# Designing a nanobody against a bacterial DUF2203 family protein

Let us begin with a histidine, a polar ring set among the leucines and isoleucines of a helical surface. It belongs to our target, a bacterial protein of the DUF2203 family. Every structure and outcome I describe was computed, and none was measured.

The target sequence: MSFRFDRHYTVAQAQALLPRVQQTLARLRELRKAINRFNSQVTRQFPLGFDLGGPALHRHIRRQLEWEDILRNLDDQCIIVRDLDRGLVDFPSLREGREVFLCWEEGEPQIAYWHDLDAGYAGRQPL

The starting nanobody: QVQLAETGGGLVQPGGARTLSCAASESFAKFLQVGWYRQAPGKPRELVAEIGGNGEAYYGDSLKGRFTISRDNAANTVNLQMNNLAPEDTALYYCNAVKFEDFRLVIYWGQGTQVTVSS

This is the structural model for those sequences.
């Protein structure tokens, strides 16, 4: 029987990652805000003929590259961000030989819940 | 969608020169900016050079004087001339192009062409 994920976390391993995950979520939110703000500015200003090139466009490209790099790194680690605003994160794990998700929402002091791969947040259960 | 294709990569001896070329599936006149970025293993992708529709070129700080970006409107290519290459220039070189469409900026990337400078 093959697993869906290449990496599985114990509760302790996932717990140890939470400070890094919190920093990553904050950075993703910062990047999203800056990217959206620049896109809105361009949408308003481009039809008016403003020059949008140079340093501002380079910063925008660099932000998009960083966003993609962060998502790739999370994917490589099998860390799943379900909802960036809520900070809802799933970690693949094994429970009695079966793949499950350890479920954490930012604000919770520790990893305390799990759910089946198909169940989602609403179906999560205490460890 | 827009496709970008890089050519000109390969092995180069230190001190050597090489020209990279980027071709697009549509006219470069439709883009706000076309440029070259590079990525060495384990490092972030960094700006090498860019050229806007008005012909103004802009370069990464460490690359001034050695690299030149130009447009060839007849061939519909954007070229990067690289001179005096050193091992630290070894990287995957990507063409990119920026277009305003559907009320937003869209950034297109090529697949990259490897430049390897032997030590």
């Amino acid at each position: 029987m093959s697993f869906r994920f290449d990496r599985h976390y114990t509760v302790a391993q996932a717990q140890a990652l939470l400070p890094r995950v919190q920093q990553t979520l904050a950075r993703l939110r910062e990047l999203r805000k800056a990217i959206n703000r620049f896109n809105s500015q361009v949408t308003r200003q481009f039809p008016l003929g403003f020059d949008l090139g140079g340093p501002a466009l380079h910063r925008h490209i660099r932000r998009q590259l960083e966003w993609e790099d962060i998502l790739r790194n999370l994917d490589d680690q099998c860390i799943i961000v379900r909802d960036l605003d809520r900070g809802l994160v799933d970690f693949p794990s094994l429970r009695e030989g079966r793949e499950v998700f350890l479920c954490w929402e930012e604000g919770e002091p520790q990893i305390a819940y799990w759910h089946d791969l198909d169940a989602g947040y609403a179906g999560r259960q205490p460890l | 969608q827009v496709q970008l294709a890089e050519t000109g990569g390969g092995l180069v001896q230190p001190g050597g020169a090489r020209t990279l070329s980027c071709a697009a599936s549509e006219s470069f006149a439709k883009f706000l900016q076309v440029g070259w970025y590079r990525q060495a293993p384990g490092k972030p992708r960094e700006l090498v050079a860019e050229i806007g529709g008005n012909g103004e070129a802009y370069y990464g700080d460490s690359l001034k004087g050695r690299f030149t970006i130009s447009r060839d409107n007849a061939a519909n290519t954007v070229n990067l001339q690289m001179n005096n290459l050193a091992p630290e220039d070894t990287a995957l070189y990507y063409c990119n192009a920026v277009k305003f469409e559907d009320f937003r900026l869209v950034i297109y990337w090529g697949q990259g062409t490897q430049v390897t400078v032997s030590s």

Numbering runs sequentially along each chain, rather than by an antibody scheme, which makes our histidine His58. In the starting model, it met the binder's Tyr37, Leu47 and Glu50. The binder's third recognition loop, CDR3, lay against target Phe38, Val42 and Phe46, while its framework covered target Ile61 and Leu65. Each candidate was compared with the parent sequence, meaning the best design up to that point.

1. The first candidate, E50H, replaced the CDR2 glutamate that rested against target His58. There was reason to expect binding that was neither stronger nor weaker, so Glu50 stayed. The new histidine leaned on target Gly54 instead, perhaps trading one modest contact for another.

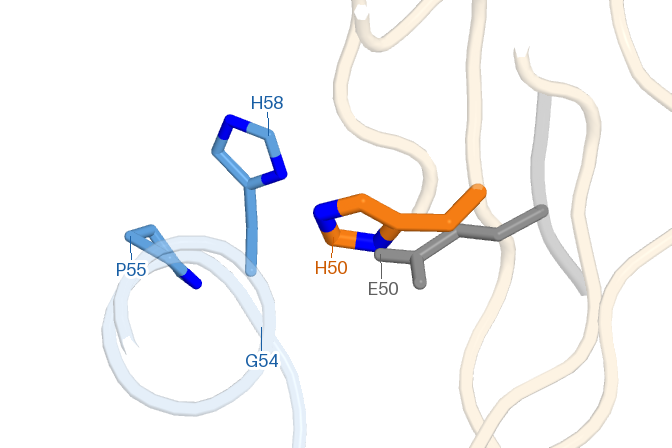
E50H, with the old side chain in gray, the new one in orange, and target Gly54, Pro55 and His58 in blue. In every panel, a dashed line is a polar contact in that particular model; the text goes by what most predictions agree on, which may be fewer bonds.

2. E56R reversed the charge of a CDR2 glutamate that had no lasting contact with the target. I called it a predicted winner for binding, and it entered the parent sequence. The arginine found no steady partner either, so contacts did not explain the gain, although longer-range electrostatics may have contributed.

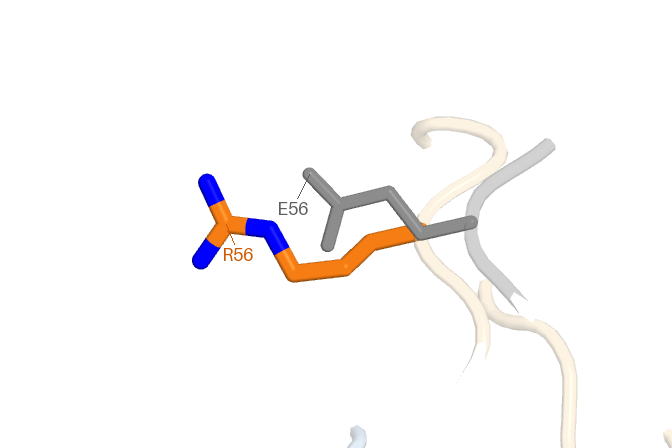
E56R, with no target residue near enough to draw.

3. F100I changed a CDR3 phenylalanine lying against target Val42, Thr43 and Phe46. The mutation spared predicted affinity without improving it, and was not kept. Isoleucine lost Thr43 but still reached the other two, suggesting that a smaller hydrophobic group could serve this patch.

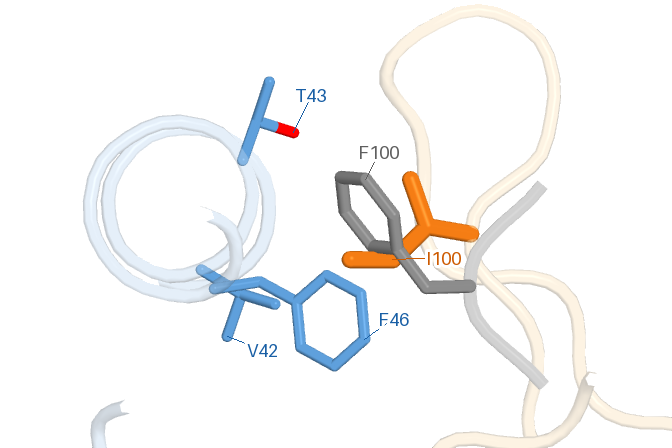
F100I beside target Val42, Thr43 and Phe46.

4. V98K put lysine in place of a CDR3 valine that touched target Leu57. Against the parent sequence, predicted binding was far weaker, and Val98 stayed. The complex could not be modelled reliably, so I could only infer that a long, charged side chain fitted poorly in these hydrophobic surroundings.

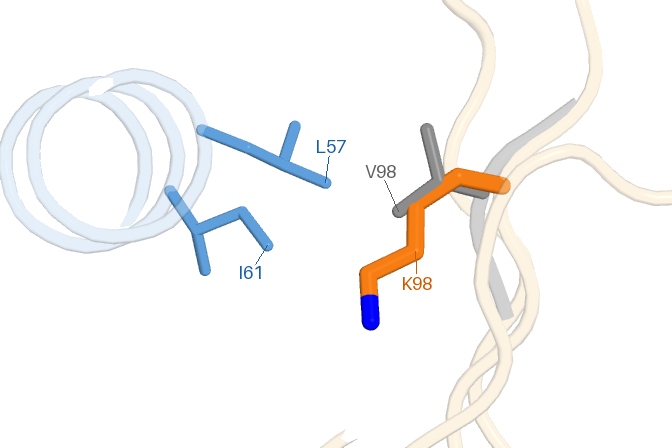
V98K with target Leu57 and Ile61.

5. R104Q removed the charge from a CDR3 arginine with no regular target partner. The modelled complex was likely no tighter or looser, and the parent sequence stood. Glutamine also stayed unengaged, so the charge seemed to matter little.

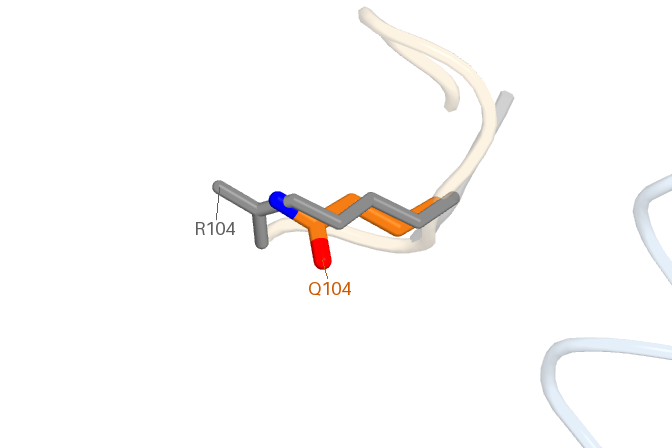
R104Q, with no target residue in drawing range.

6. F103T replaced a CDR3 phenylalanine whose backbone hydrogen-bonded to target Thr43. There was reason to expect about the same binding, and Phe103 remained. Threonine preserved the bond, presumably because a main-chain interaction needed no ring. Elsewhere, binder Arg56 formed a salt bridge with target Asp51, without evident net benefit.

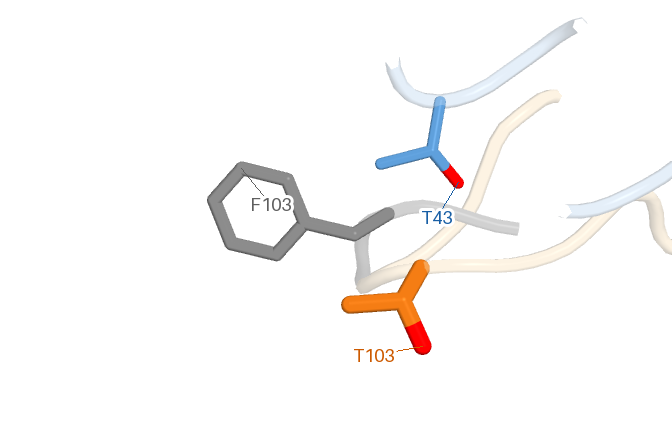
F103T next to target Thr43.

7. N96S shortened a CDR3 asparagine that only grazed target Ile61. I called this neutral for predicted binding, and it was left behind. Serine made no stable contact, while binder Tyr58 picked up target Gly53. There had probably been little to lose at position 96.

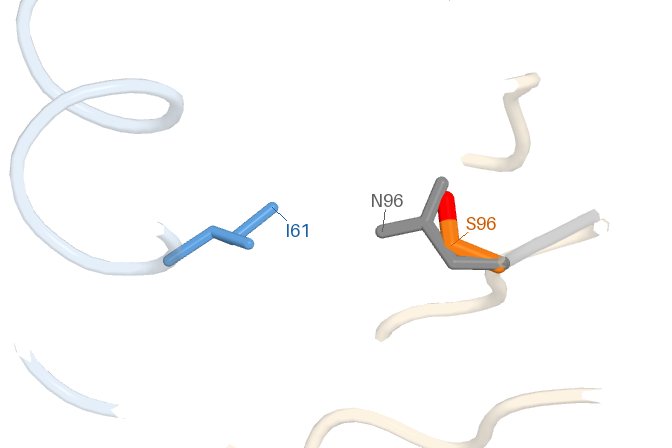
N96S near target Ile61.

8. R104N returned to the unpartnered CDR3 arginine. The mutation left computed affinity about level and was not adopted. Like glutamine, asparagine formed no lasting contact, again suggesting that this side chain contributed little.

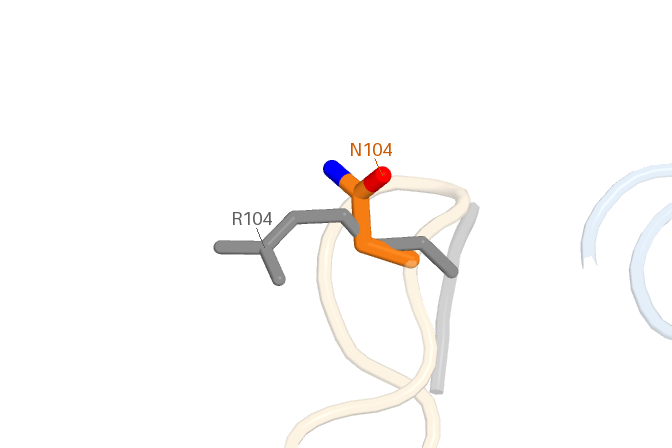
R104N, with no target residue close enough to show.

9. Y58S removed a CDR2 ring that lay on the target's Gly54 and Pro55. Compared with the parent sequence, it was predicted to be equivalent, so Tyr58 stayed. Serine gave up both contacts, which implied that they carried little weight.

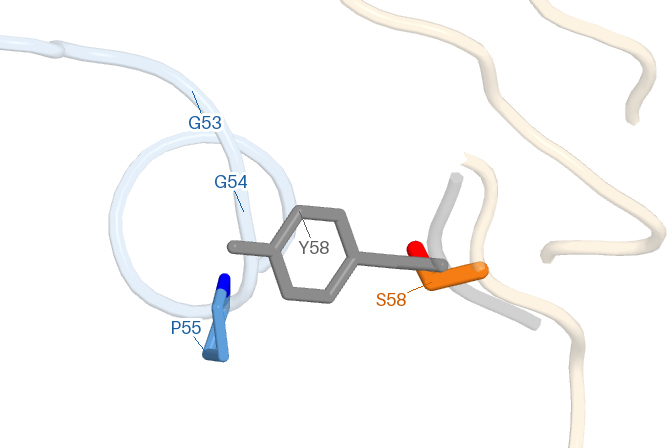
Y58S with target Gly53, Gly54 and Pro55.

10. I107T altered a CDR3 isoleucine nestled against target Ile61 and Gln64. The complex was predicted to be about as tight as before, and Ile107 was retained. Threonine hydrogen-bonded to Gln64, possibly making up for the lost packing.

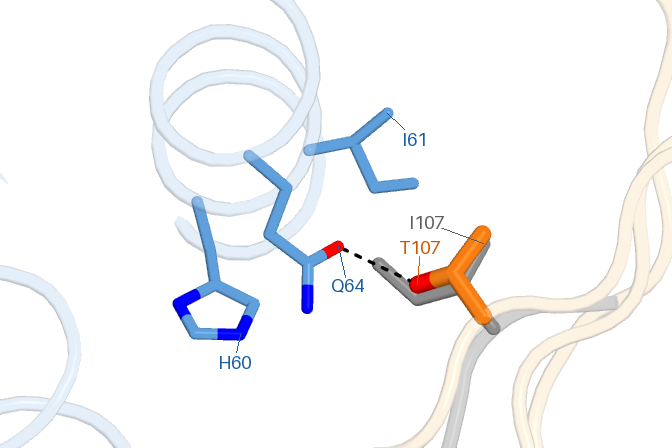
I107T beside target His60, Ile61 and Gln64.

11. E50Y revisited binder Glu50, which in this parent sequence just brushed target Gly54, Pro55 and His58. There was reason to expect no real change in binding, and the mutation was dropped. Tyrosine pressed against Gly54 and hydrogen-bonded to its backbone, but binder Tyr58 lost that same glycine, so the effects may have cancelled.

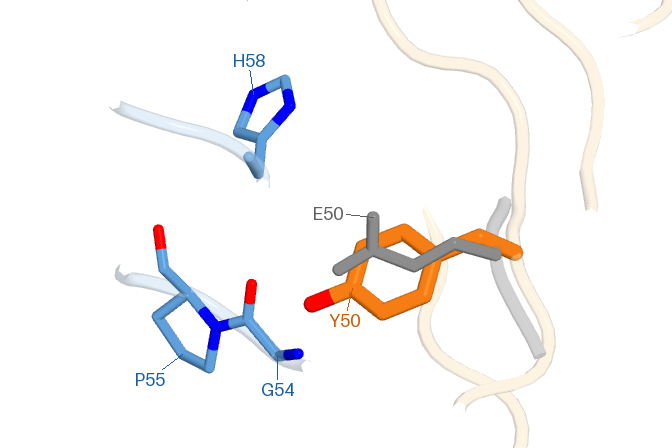
E50Y with target Gly54, Pro55 and His58.

12. Y58L put leucine in place of the CDR2 tyrosine resting on target Gly54 and Pro55. I called it neutral for modelled binding, and the parent sequence was unchanged. Leucine kept both contacts, yet serine had done as well without them, so this position appeared permissive.

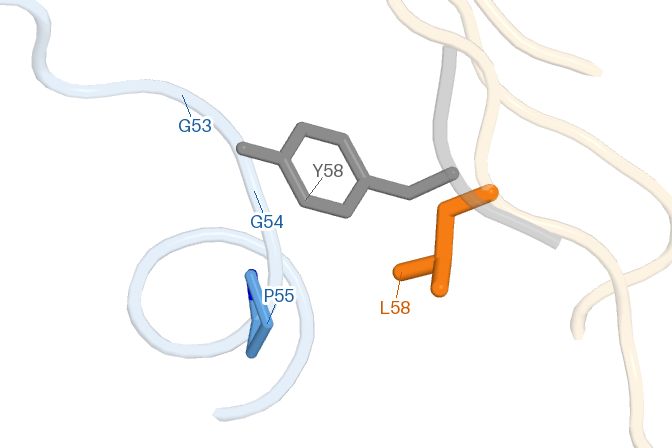
Y58L alongside target Gly53, Gly54 and Pro55.

13. L32N introduced an amide where a CDR1 leucine touched target Phe46 and Leu52. The mutation boosted predicted affinity and was carried forward. Asparagine kept both neighbours while the surrounding contacts shifted. Binder Gln33 reached target Leu52, binder Arg56 formed a salt bridge with target Asp51, and binder Tyr58 exchanged target Pro55 for Gly53. Binder Val98 lost target Leu57. A smaller, polar residue may have let the nanobody settle better against the target's loop.

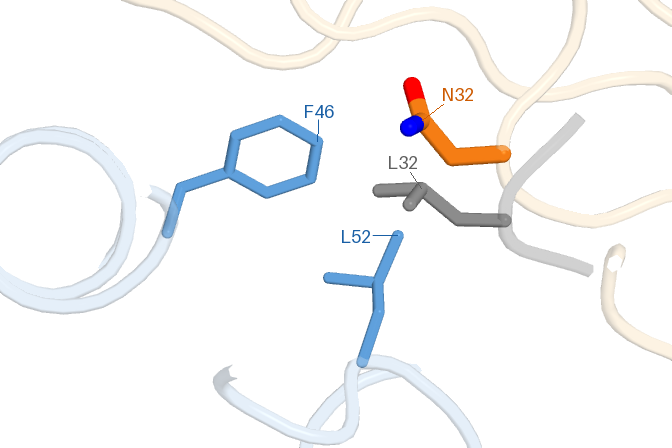
L32N beside target Phe46 and Leu52.

14. G52T added a side chain at a CDR2 glycine that had no consistent target contact. Set against the parent sequence, predicted binding was stronger, and the mutation was kept. Threonine hydrogen-bonded to target Asp51. The backbone of binder Gly53 also bonded to Asp51 and to the backbone of target Leu52. Binder Glu50 gained target Gly53, while binder Tyr58 left target Gly53 and Gly54. Threonine plausibly both supplied a hydroxyl and steadied CDR2 for pairing with the target's loop.

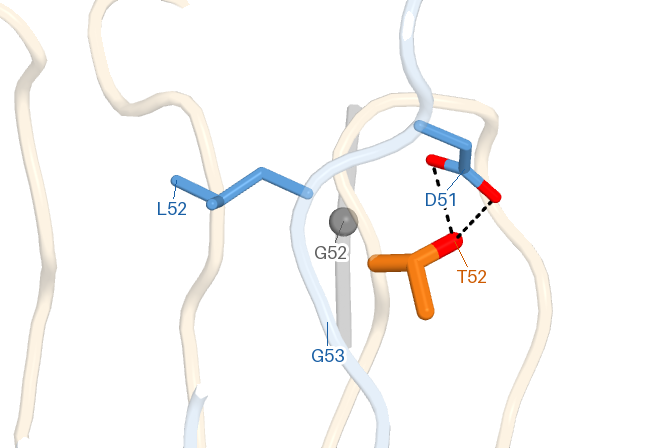
G52T with target Asp51, Leu52 and Gly53.

15. E50A trimmed binder Glu50, which by now touched target Gly53 and hydrogen-bonded to target His58 and the Gly54 backbone. The modelled complex was likely looser than with the parent sequence, so glutamate stayed. Alanine held no target contact. Binder Asn32, Gln33 and Gly53 also lost interactions, despite new ones from Gln33, Thr52 and Tyr58 to the target's glycines. Since histidine and tyrosine had been tolerated in earlier backgrounds, the position seemed to need reach and polarity more than charge.

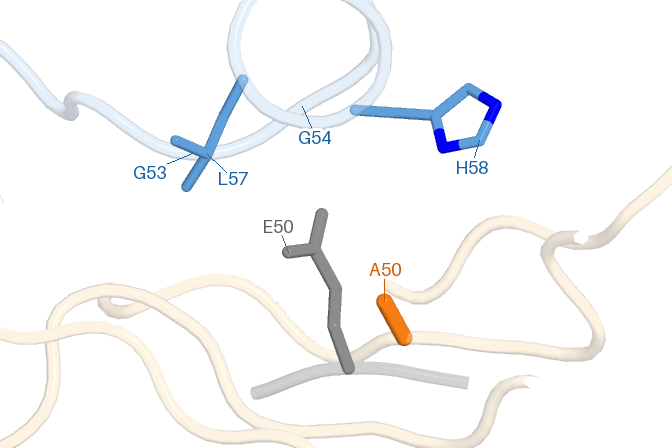
E50A with target Gly53, Gly54, Leu57 and His58.

16. N54F replaced a CDR2 asparagine that sat against target Asp51 and bonded to it through the backbone. There was reason to expect weaker binding, and Asn54 remained. Phenylalanine touched target Phe50 and Asp51, but the hydrogen bond vanished. Among other shifts, binder Glu50 lost its bond to target His58. Added packing, including some on the target's glycines, apparently could not repay the lost polar interactions.

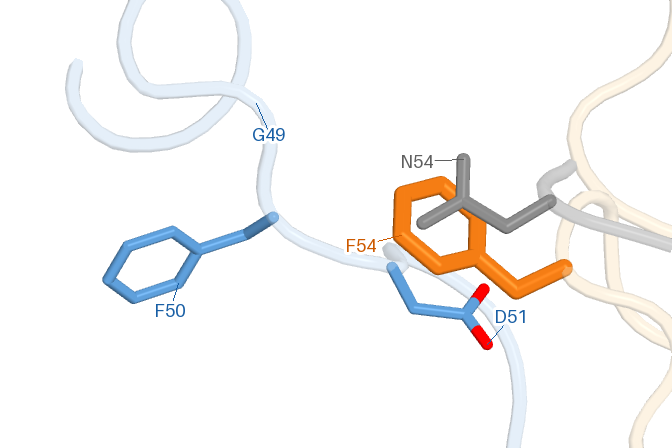
N54F near target Gly49, Phe50 and Asp51.

17. N32D placed a negative charge at the CDR1 asparagine beside target Phe46 and Leu52. I called it neutral for predicted binding, and Asn32 stayed. Aspartate kept only Phe46, while binder Thr52 gained target Gly53. A small polar residue seemed to suit this spot, charged or not.

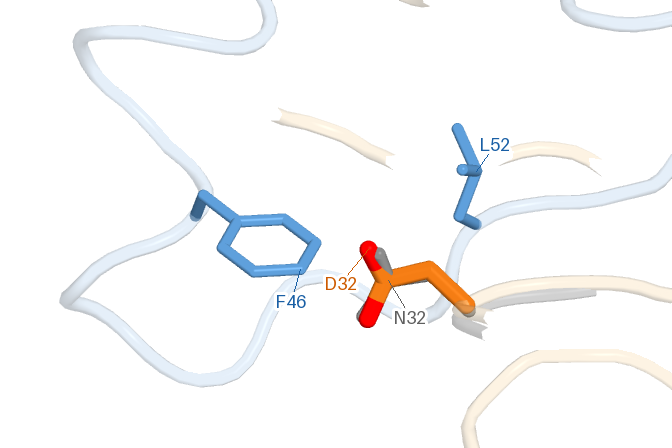
N32D beside target Phe46 and Leu52.

The best design was therefore candidate 14, which combined E56R, L32N and G52T. It was predicted to bind far better than the starting nanobody, although confidence in its modelled interface was only moderate.

Its sequence: QVQLAETGGGLVQPGGARTLSCAASESFAKFNQVGWYRQAPGKPRELVAEITGNGRAYYGDSLKGRFTISRDNAANTVNLQMNNLAPEDTALYYCNAVKFEDFRLVIYWGQGTQVTVSS

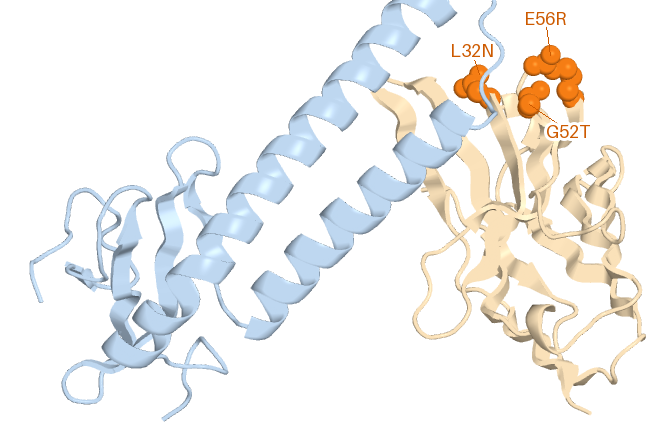
The whole final complex, with the target in pale blue, the binder in pale orange, and the side chains changed by L32N, G52T and E56R as orange spheres.

So what did this target want from a binder? Along its helices, the predictions favored hydrophobic cover. Binder Phe100 and Leu105 lay over target Phe38, Val42 and Phe46, and binder Ile107 and Trp109 over target Ile61 and Leu65. Isoleucine at 100 and threonine at 107 were tolerated, whereas Leu105 and Trp109 were never varied. Our opening histidine, target His58, was held by hydrogen bonds from binder Tyr37 and Glu50.

At the target's loop, the predictions favored polar partners around Asp51. On the binder, that meant threonine at 52, the backbones of Gly53 and Asn54, and arginine at 56, supported by a small polar residue at 32 and a long polar one at 50. Binder positions 58, 96, 103 and 104 accepted the substitutions tried. The changes the predictions advised against were alanine at 50, a bulky hydrophobic ring at 54 and, above all, lysine in place of the compact, hydrophobic Val98.